The binder covered a helical surface of the target, a PPE domain-containing protein from Carbonactinospora thermoautotrophica. Small nonpolar patches there lay among amide, hydroxyl and charged side chains. The binder was a 113-residue nanobody, numbered sequentially along its chain rather than by an antibody scheme. All structures, and all judgments of whether binding rose, fell or held, were computed rather than measured.

Target sequence: MVSREDHIRMWQEIHAGDPMRINSAGSGWNQLANDYAIVAARLREEIAKSAHVWQGQAAEEFRAELSKLEQRTRGFIEQASGFGEVMFALAKALGEAQSRMPEVPPERNIFQEGYAEAKEFVTGE

Starting nanobody: QVQLQESGGGLVQAGGSLRLSCAASGNISSNRPMGWYRQAPGKEREFVAAIYRGGNTNYADSVKGRFTISRDNAKNTVYLQMNSLKPEDTAVYYCASPVDGYWGQGTQVTVSS

Predicted complex (target, then binder):
Amino acid sequence: MVSREDHIRMWQEIHAGDPMRINSAGSGWNQLANDYAIVAARLREEIAKSAHVWQGQAAEEFRAELSKLEQRTRGFIEQASGFGEVMFALAKALGEAQSRMPEVPPERNIFQEGYAEAKEFVTGE
Amino acid sequence: QVQLQESGGGLVQAGGSLRLSCAASGNISSNRPMGWYRQAPGKEREFVAAIYRGGNTNYADSVKGRFTISRDNAKNTVYLQMNSLKPEDTAVYYCASPVDGYWGQGTQVTVSS
């Protein structure tokens, strides 16, 4: 059983989060992933170009280091797009919890379920 | 090993439409970000559109509202619907799976004024 005061406090806690800010953070991570894809492509192009004009052990070592950097850049693309997806999922869950939790206390237990789901999703707990 | 093969490019009048296709051979699933990039003569390659795991999309500002990226997982194919084409859209369009480092050979799109 949840008191009127507890319901209002829970409503305020859920509405302290801003799904639009979280969604914007997700878009920011996606934009970074898009930009880094171009960097990875440029690194691949530079490796290929250097192979036409520079030979020898030093050249091979240099291209190996650029290849490592290119692989790390692709790893970041994967991580950044993954964070974007997590942020979009969080924004969606929070927005749904906000829409489901009435400002006026109900007599049922459904808002406690929505609050707990949203809080865990936002906080990672 | 994945190969990406673009099709659907060509010459089109300003205001027209084209649909680019990118067929993937091999194991690219809805788990992978896929995208379209373009490069005009004398310019750097630029981002056009991407589709991410979960179906979310992202577009460059210059094409937002005119281009739509979509994915058909059953056909292992990504599409770019290009409407209201402008001469500045003229470029070689590349399909990519950037996380895996796979890029297509590119397809030419030329928009005449």

## Trial 1: N56W+G101Q

The binder's Asn56, in CDR2, hydrogen-bonded to target Glu85 and packed against Phe88, while its CDR3 Gly101 grazed target Arg44 and Arg74. The predicted outcome of enlarging both was a steep decline in binding. No reliable pose emerged, and either side chain may have crowded the interface.

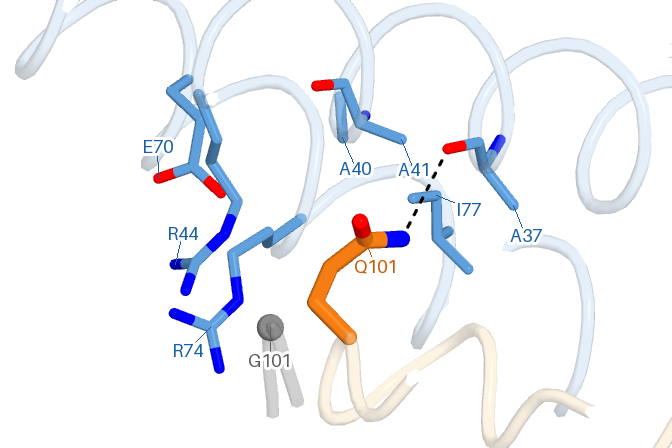
G101Q near target Arg44 and Arg74, with the old side chain in gray, the new one in orange and target residues in blue. Here and below, any dashes link polar atoms that lie close in one sampled model; the text follows the consensus of the predictions, so the two can differ.

## Trial 2: Y52R+G101K

The binder's CDR2 Tyr52 lay against target Asn30 and Ser81 and hydrogen-bonded to Asn34. Making it and Gly101 basic gave a large loss of predicted affinity. The complex could not be modelled confidently. Lys101 may have been repelled by the nearby target arginines, although Arg52 could also have been responsible.

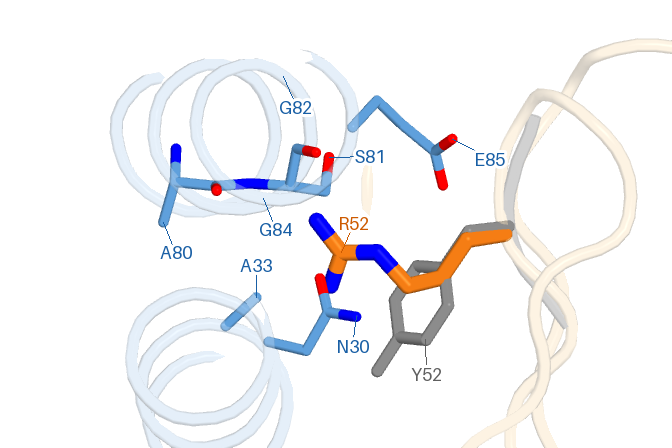
Y52R laid onto the earlier pose, near target Asn30, Ser81 and Glu85.

## Trial 3: R32N+N56S

The binder's CDR1 Arg32 formed a salt bridge with target Glu78, and Asn56 reached target Glu85 and Phe88. With both shortened, predicted affinity fell. Asn32 made no steady contact, and Ser56 kept only the Phe88 packing, so lost polar interactions may have contributed.

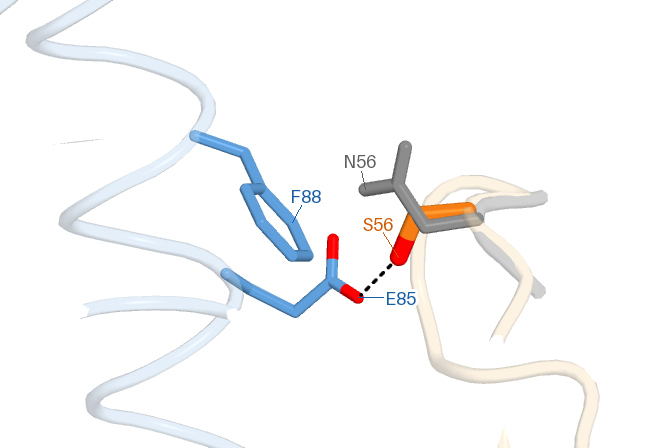
N56S beside target Glu85 and Phe88.

## Trial 4: Y52Q

Glutamine replaced the binder's tyrosine that touched target Asn30, Asn34 and Ser81. The variant was predicted to bind more strongly and became the best design so far. Gln52 hydrogen-bonded to target Ser81 and packed on Glu85, which the binder's Arg53 no longer packed against. A flexible amide probably suited this polar patch better than a rigid ring.

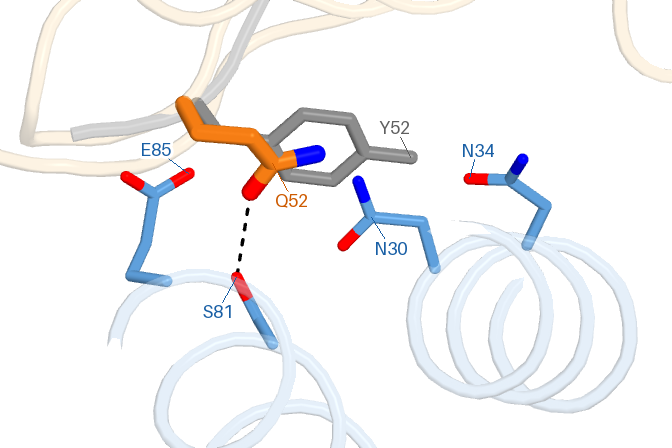
Y52Q among target Asn30, Asn34, Ser81 and Glu85.

## Trial 5: R32P+P33G+N58T+V99Y

In the binder, Arg32 paired with target Glu78, Pro33 brushed Ser81, and CDR2 Asn58 packed on Asn30 and hydrogen-bonded to Asn34. Its CDR3 Val99 lay against target Ile77 and Glu78, with a backbone hydrogen bond to Arg74. The mutated sequence bound much more loosely in the model.

Tyr99 kept the backbone bond and added a hydrogen bond to target Glu78, but left Ile77. Thr58 bonded to target Asn30 instead of Asn34, Pro32 made only glancing contact, and Gly33 had no steady partner. Moving the proline may also have reshaped CDR1, but no single cause was isolated.

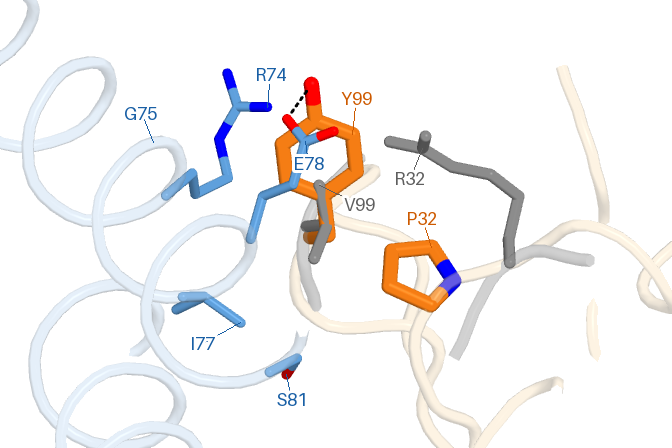
V99Y and R32P near target Arg74, Ile77, Glu78 and Ser81.

## Trial 6: N58T+G101Y

The binder's Asn58 engaged target Asn30 and Asn34, and Gly101 skimmed Arg44 and Arg74. Together, the mutations severely impaired predicted binding. There was no dependable pose. Thr58 had permitted one in trial 5, which cast more suspicion on the bulky Tyr101.

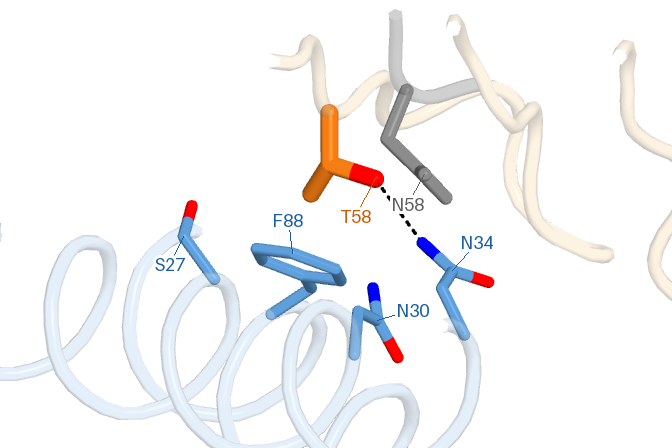
N58T near target Ser27, Asn30 and Asn34.

## Trial 7: R32W+N56F

Aromatic residues replaced the binder's Arg32, which paired with target Glu78, and Asn56, which touched Glu85 and Phe88. Predicted binding improved, and both were carried forward.

Phe56 packed against target Phe88 and Ala89, while Trp32 had no steady partner. The binder's Pro33 settled on target Ser81, and Gln52 gained hydrogen bonds to Asn30 and the Ser81 backbone. Better seating of the loops may have mattered, and the Glu78 salt bridge was evidently dispensable.

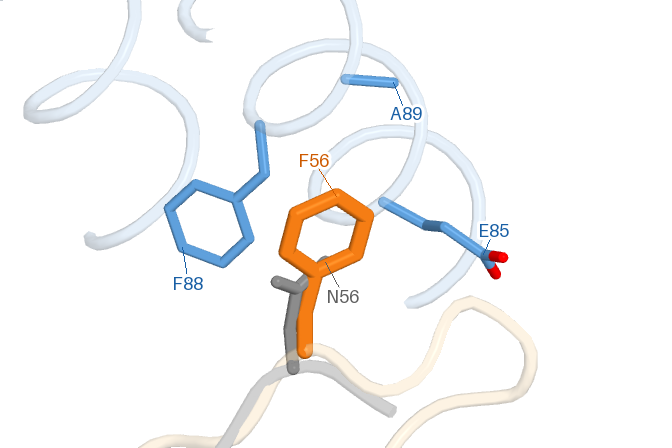
N56F beside target Glu85, Phe88 and Ala89.

## Trial 8: F56L+P98W

The binder's Phe56 rested on target Phe88 and Ala89, and its CDR3 Pro98 on Ala37 and Ile77. The variant showed a large loss of predicted affinity. No trustworthy pose was found. Tryptophan may have been too large for the space between the target helices, though Leu56 was not tested alone.

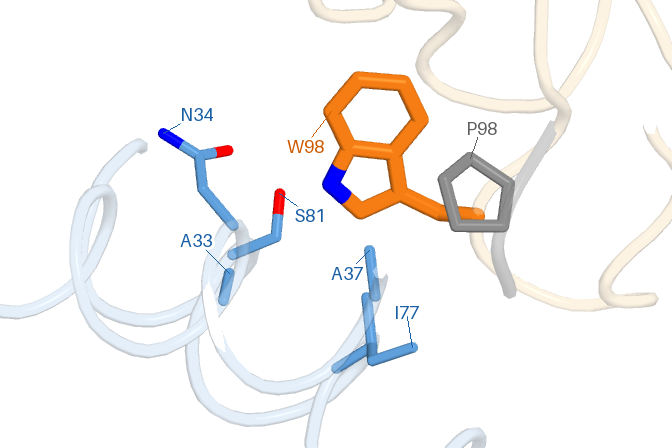
P98W laid onto the earlier pose, near target Ala33, Asn34, Ala37 and Ile77.

## Trial 9: Q52L+V99R

The binder's Gln52 hydrogen-bonded to target Asn30 and Ser81, while Val99 packed on Ile77 and Glu78. Computed affinity fell with these mutations. Leu52 packed against target Asn30, Glu85 and Phe88, and Arg99 formed a salt bridge with Glu78. These gains apparently did not offset the lost Gln52 hydrogen bonds and the loss of Ile77 packing at binder positions 98 and 99.

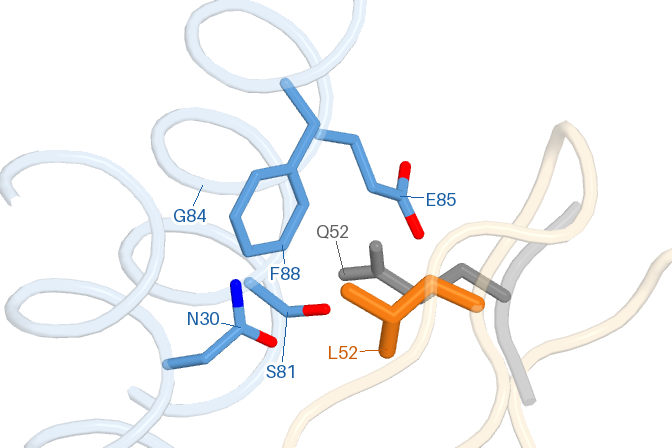
Q52L near target Asn30, Ser81, Glu85 and Phe88.

## Trial 10: N58Q

The binder's Asn58, which packed on target Asn30 and hydrogen-bonded to Asn34, was lengthened by one methylene. The variant was expected to bind less strongly than the best design so far. Gln58 lay against target Ser27 and Asn30 without the Asn34 bond, and the binder's Gln52 lost a hydrogen bond to target Ser81. The longer amide seemed poorly positioned in this background.

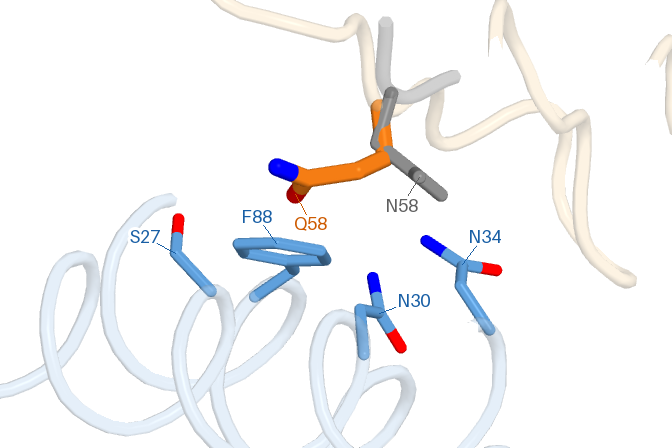
N58Q near target Ser27, Asn30 and Asn34.

## Trial 11: N58R+V99I+D100E+G101L

The binder's Asn58 contacted target Asn30 and Asn34. In CDR3, Val99 engaged target Arg74, Ile77 and Glu78, Asp100 grazed Arg74, and the Gly101 backbone now hydrogen-bonded to Arg44. The mutated sequence was predicted to bind far more loosely. It had no confident placement, possibly because enlarging consecutive residues disturbed CDR3.

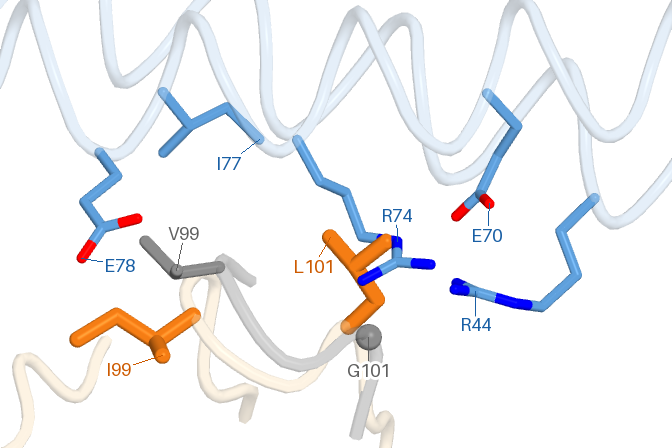
G101L and V99I laid onto the earlier pose, near target Arg44, Arg74, Ile77 and Glu78.

## Trial 12: D100N

The binder's Asp100 made only slight contact with target Arg74. Neutralizing it sharply impaired predicted binding. Asn100 touched Arg74 just as lightly, but the binder's Pro33 left target Ser81, and Gln52 lost its bonds to Asn30 and the Ser81 backbone. Local contacts did not explain the decline; the negative charge may have attracted the target's arginines or supported the loop.

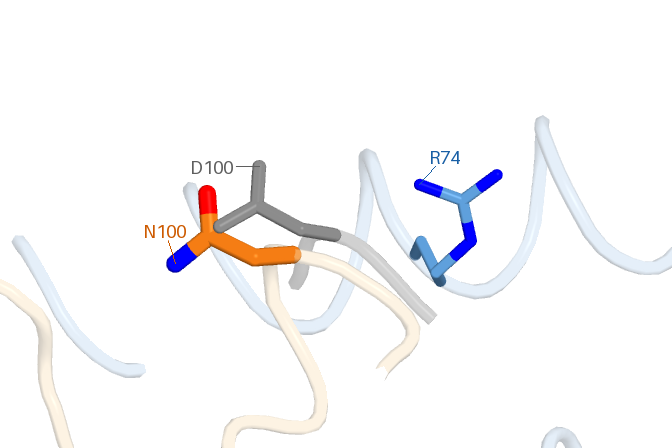
D100N beside target Arg74.

## Trial 13: P33G

The binder's Pro33 packed against target Ser81. With glycine there, predicted binding declined steeply. Gly33 made no steady contact, and Gln52 lost its hold on target Ser81 and Glu85, although the binder's Asn31 and Trp32 found new partners. Glycine's flexibility probably let CDR1 rearrange at the expense of CDR2.

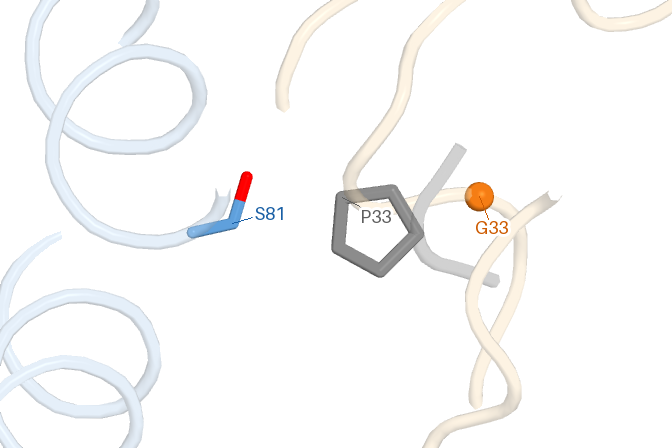
P33G beside target Ser81.

## Trial 14: F56N

The binder's Phe56, lying on target Phe88 and Ala89, reverted to asparagine. Predicted affinity was roughly at parity, and Phe56 was retained. Asn56 still packed on target Phe88 and regained the Glu85 hydrogen bond, perhaps offsetting the lost Ala89 contact. The gain in trial 7 therefore seemed to stem mainly from R32W, presumably indirectly.

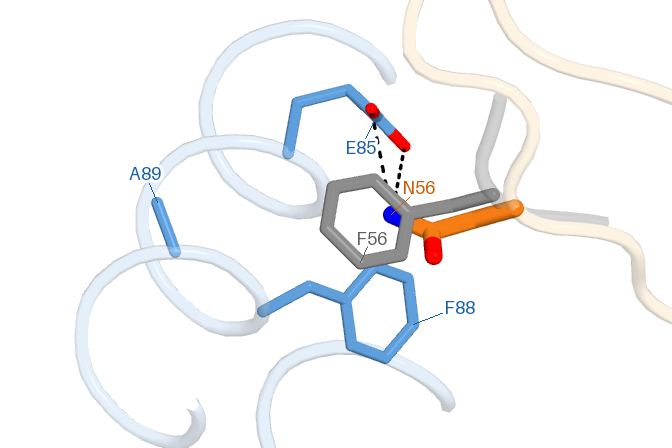
F56N near target Glu85, Phe88 and Ala89.

## Trial 15: P33S+F56N+N58Q+P98I

The binder's Pro33 touched target Ser81, Phe56 touched Phe88 and Ala89, Asn58 engaged Asn30 and Asn34, and Pro98 lay on Ala37 and Ile77. With all of them mutated, predicted affinity rose, making this the best design so far.

Ile98 packed on target Ala33 and Asn34, Asn56 hydrogen-bonded to Ser27 while still touching Phe88, and Ser33 only brushed Ser81 and Glu85. Gln58 made the bond to target Asn34 that it had missed in trial 10. In the binder's framework, Tyr37 gained a hydrogen bond to the target's Asn34 backbone and Phe47 reached Gln31, while CDR2 Gln52 gave up its bonds to Asn30 and the Ser81 backbone. The binder appeared to have shifted into a register that suited Gln58, but no mutation could be credited alone.

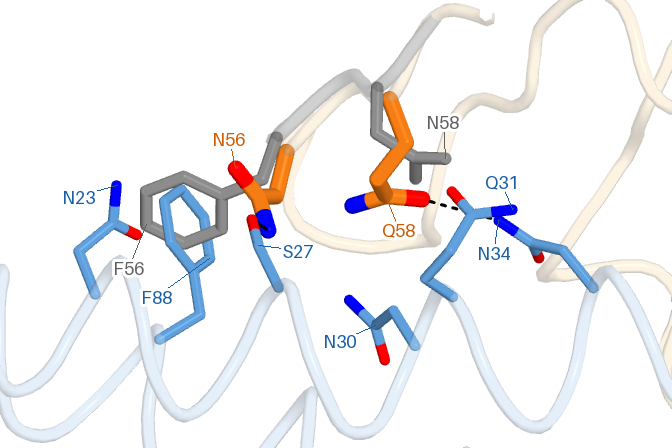
F56N and N58Q, with the old binder laid onto the new pose, near target Ser27, Asn30, Asn34 and Phe88.

## Trial 16: G55A+N56T+I98V+G101Y

The binder's CDR2 Gly55 grazed target Phe88, Asn56 contacted Ser27 and Phe88, Ile98 lay on Ala33 and Asn34, and Gly101 bonded through its backbone to Arg44. The variant was predicted to bind far less strongly. Its pose was unreliable, and tyrosine at 101, shared with trial 6, was a plausible cause.

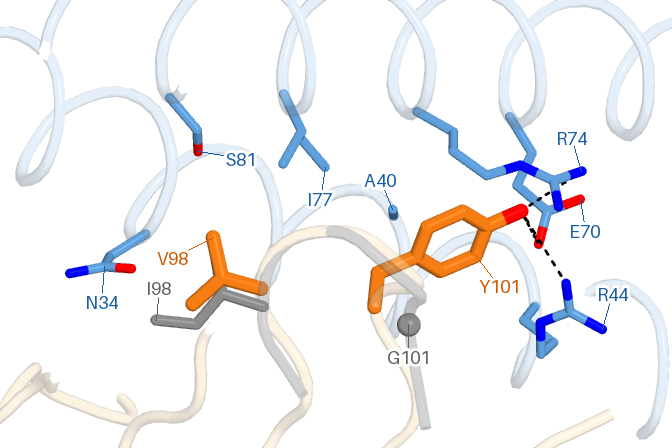
G101Y and I98V near target Asn34, Arg44, Arg74 and Ile77.

## Trial 17: A50S+G55A+S97N+G101R

In the binder's CDR2, Ala50 brushed target Asn34 and Gly55 brushed Phe88. In its CDR3, Ser97 had no steady partner and Gly101 bonded to target Arg44. The mutated sequence bound much more loosely in the prediction. No confident pose formed, perhaps because Arg101 brought bulk and positive charge close to the target's arginines.

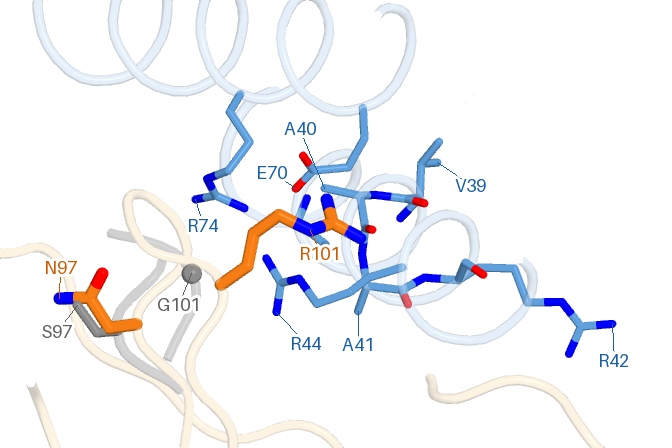
G101R and S97N laid onto the earlier pose, near target Ala37, Ala41, Arg44 and Arg74.

## What the predictions favored

The best design overall came from trial 15 and differed from the start by R32W+P33S+Y52Q+N58Q+P98I. Its interface was modelled confidently, and its predicted binding was far better than that of the starting design.

Final nanobody: QVQLQESGGGLVQAGGSLRLSCAASGNISSNWSMGWYRQAPGKEREFVAAIQRGGNTQYADSVKGRFTISRDNAKNTVYLQMNSLKPEDTAVYYCASIVDGYWGQGTQVTVSS

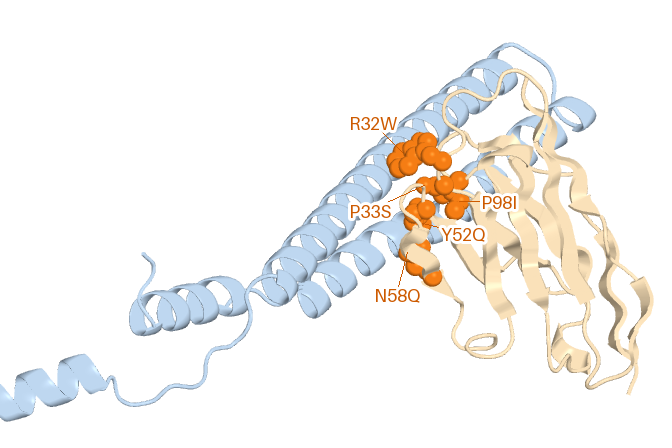
The final complex, with the target in pale blue, the binder in pale orange and side chains that differ from the start as orange spheres.

The predictions favored amides in CDR2: Gln52 against target Asn30, Asn56 at Ser27 and Phe88, and Gln58 bonded to Asn34, the last only alongside other mutations. Phenylalanine had served about equally at binder position 56. Moderate aliphatic side chains suited CDR3, with Ile98 on target Ala33 and Asn34 and Val99 on Glu78. Trp32 was favored without steady contact.

The unchanged framework carried much of the interface. Its aromatic Tyr37, Phe47 and Trp103 covered target Gln31, Asn34, Ala37, Ile38 and Ala41, and its Arg45 paired with target Glu45. Backbone hydrogen bonds joined binder residues 53 and 54 to target Glu85, 99 to Arg74, and 101 to Arg44.

The models argued against glycine at binder position 33 and against neutralizing Asp100. They also favored keeping Gly101, since every variant that replaced it lacked a confident pose, although each carried other mutations too.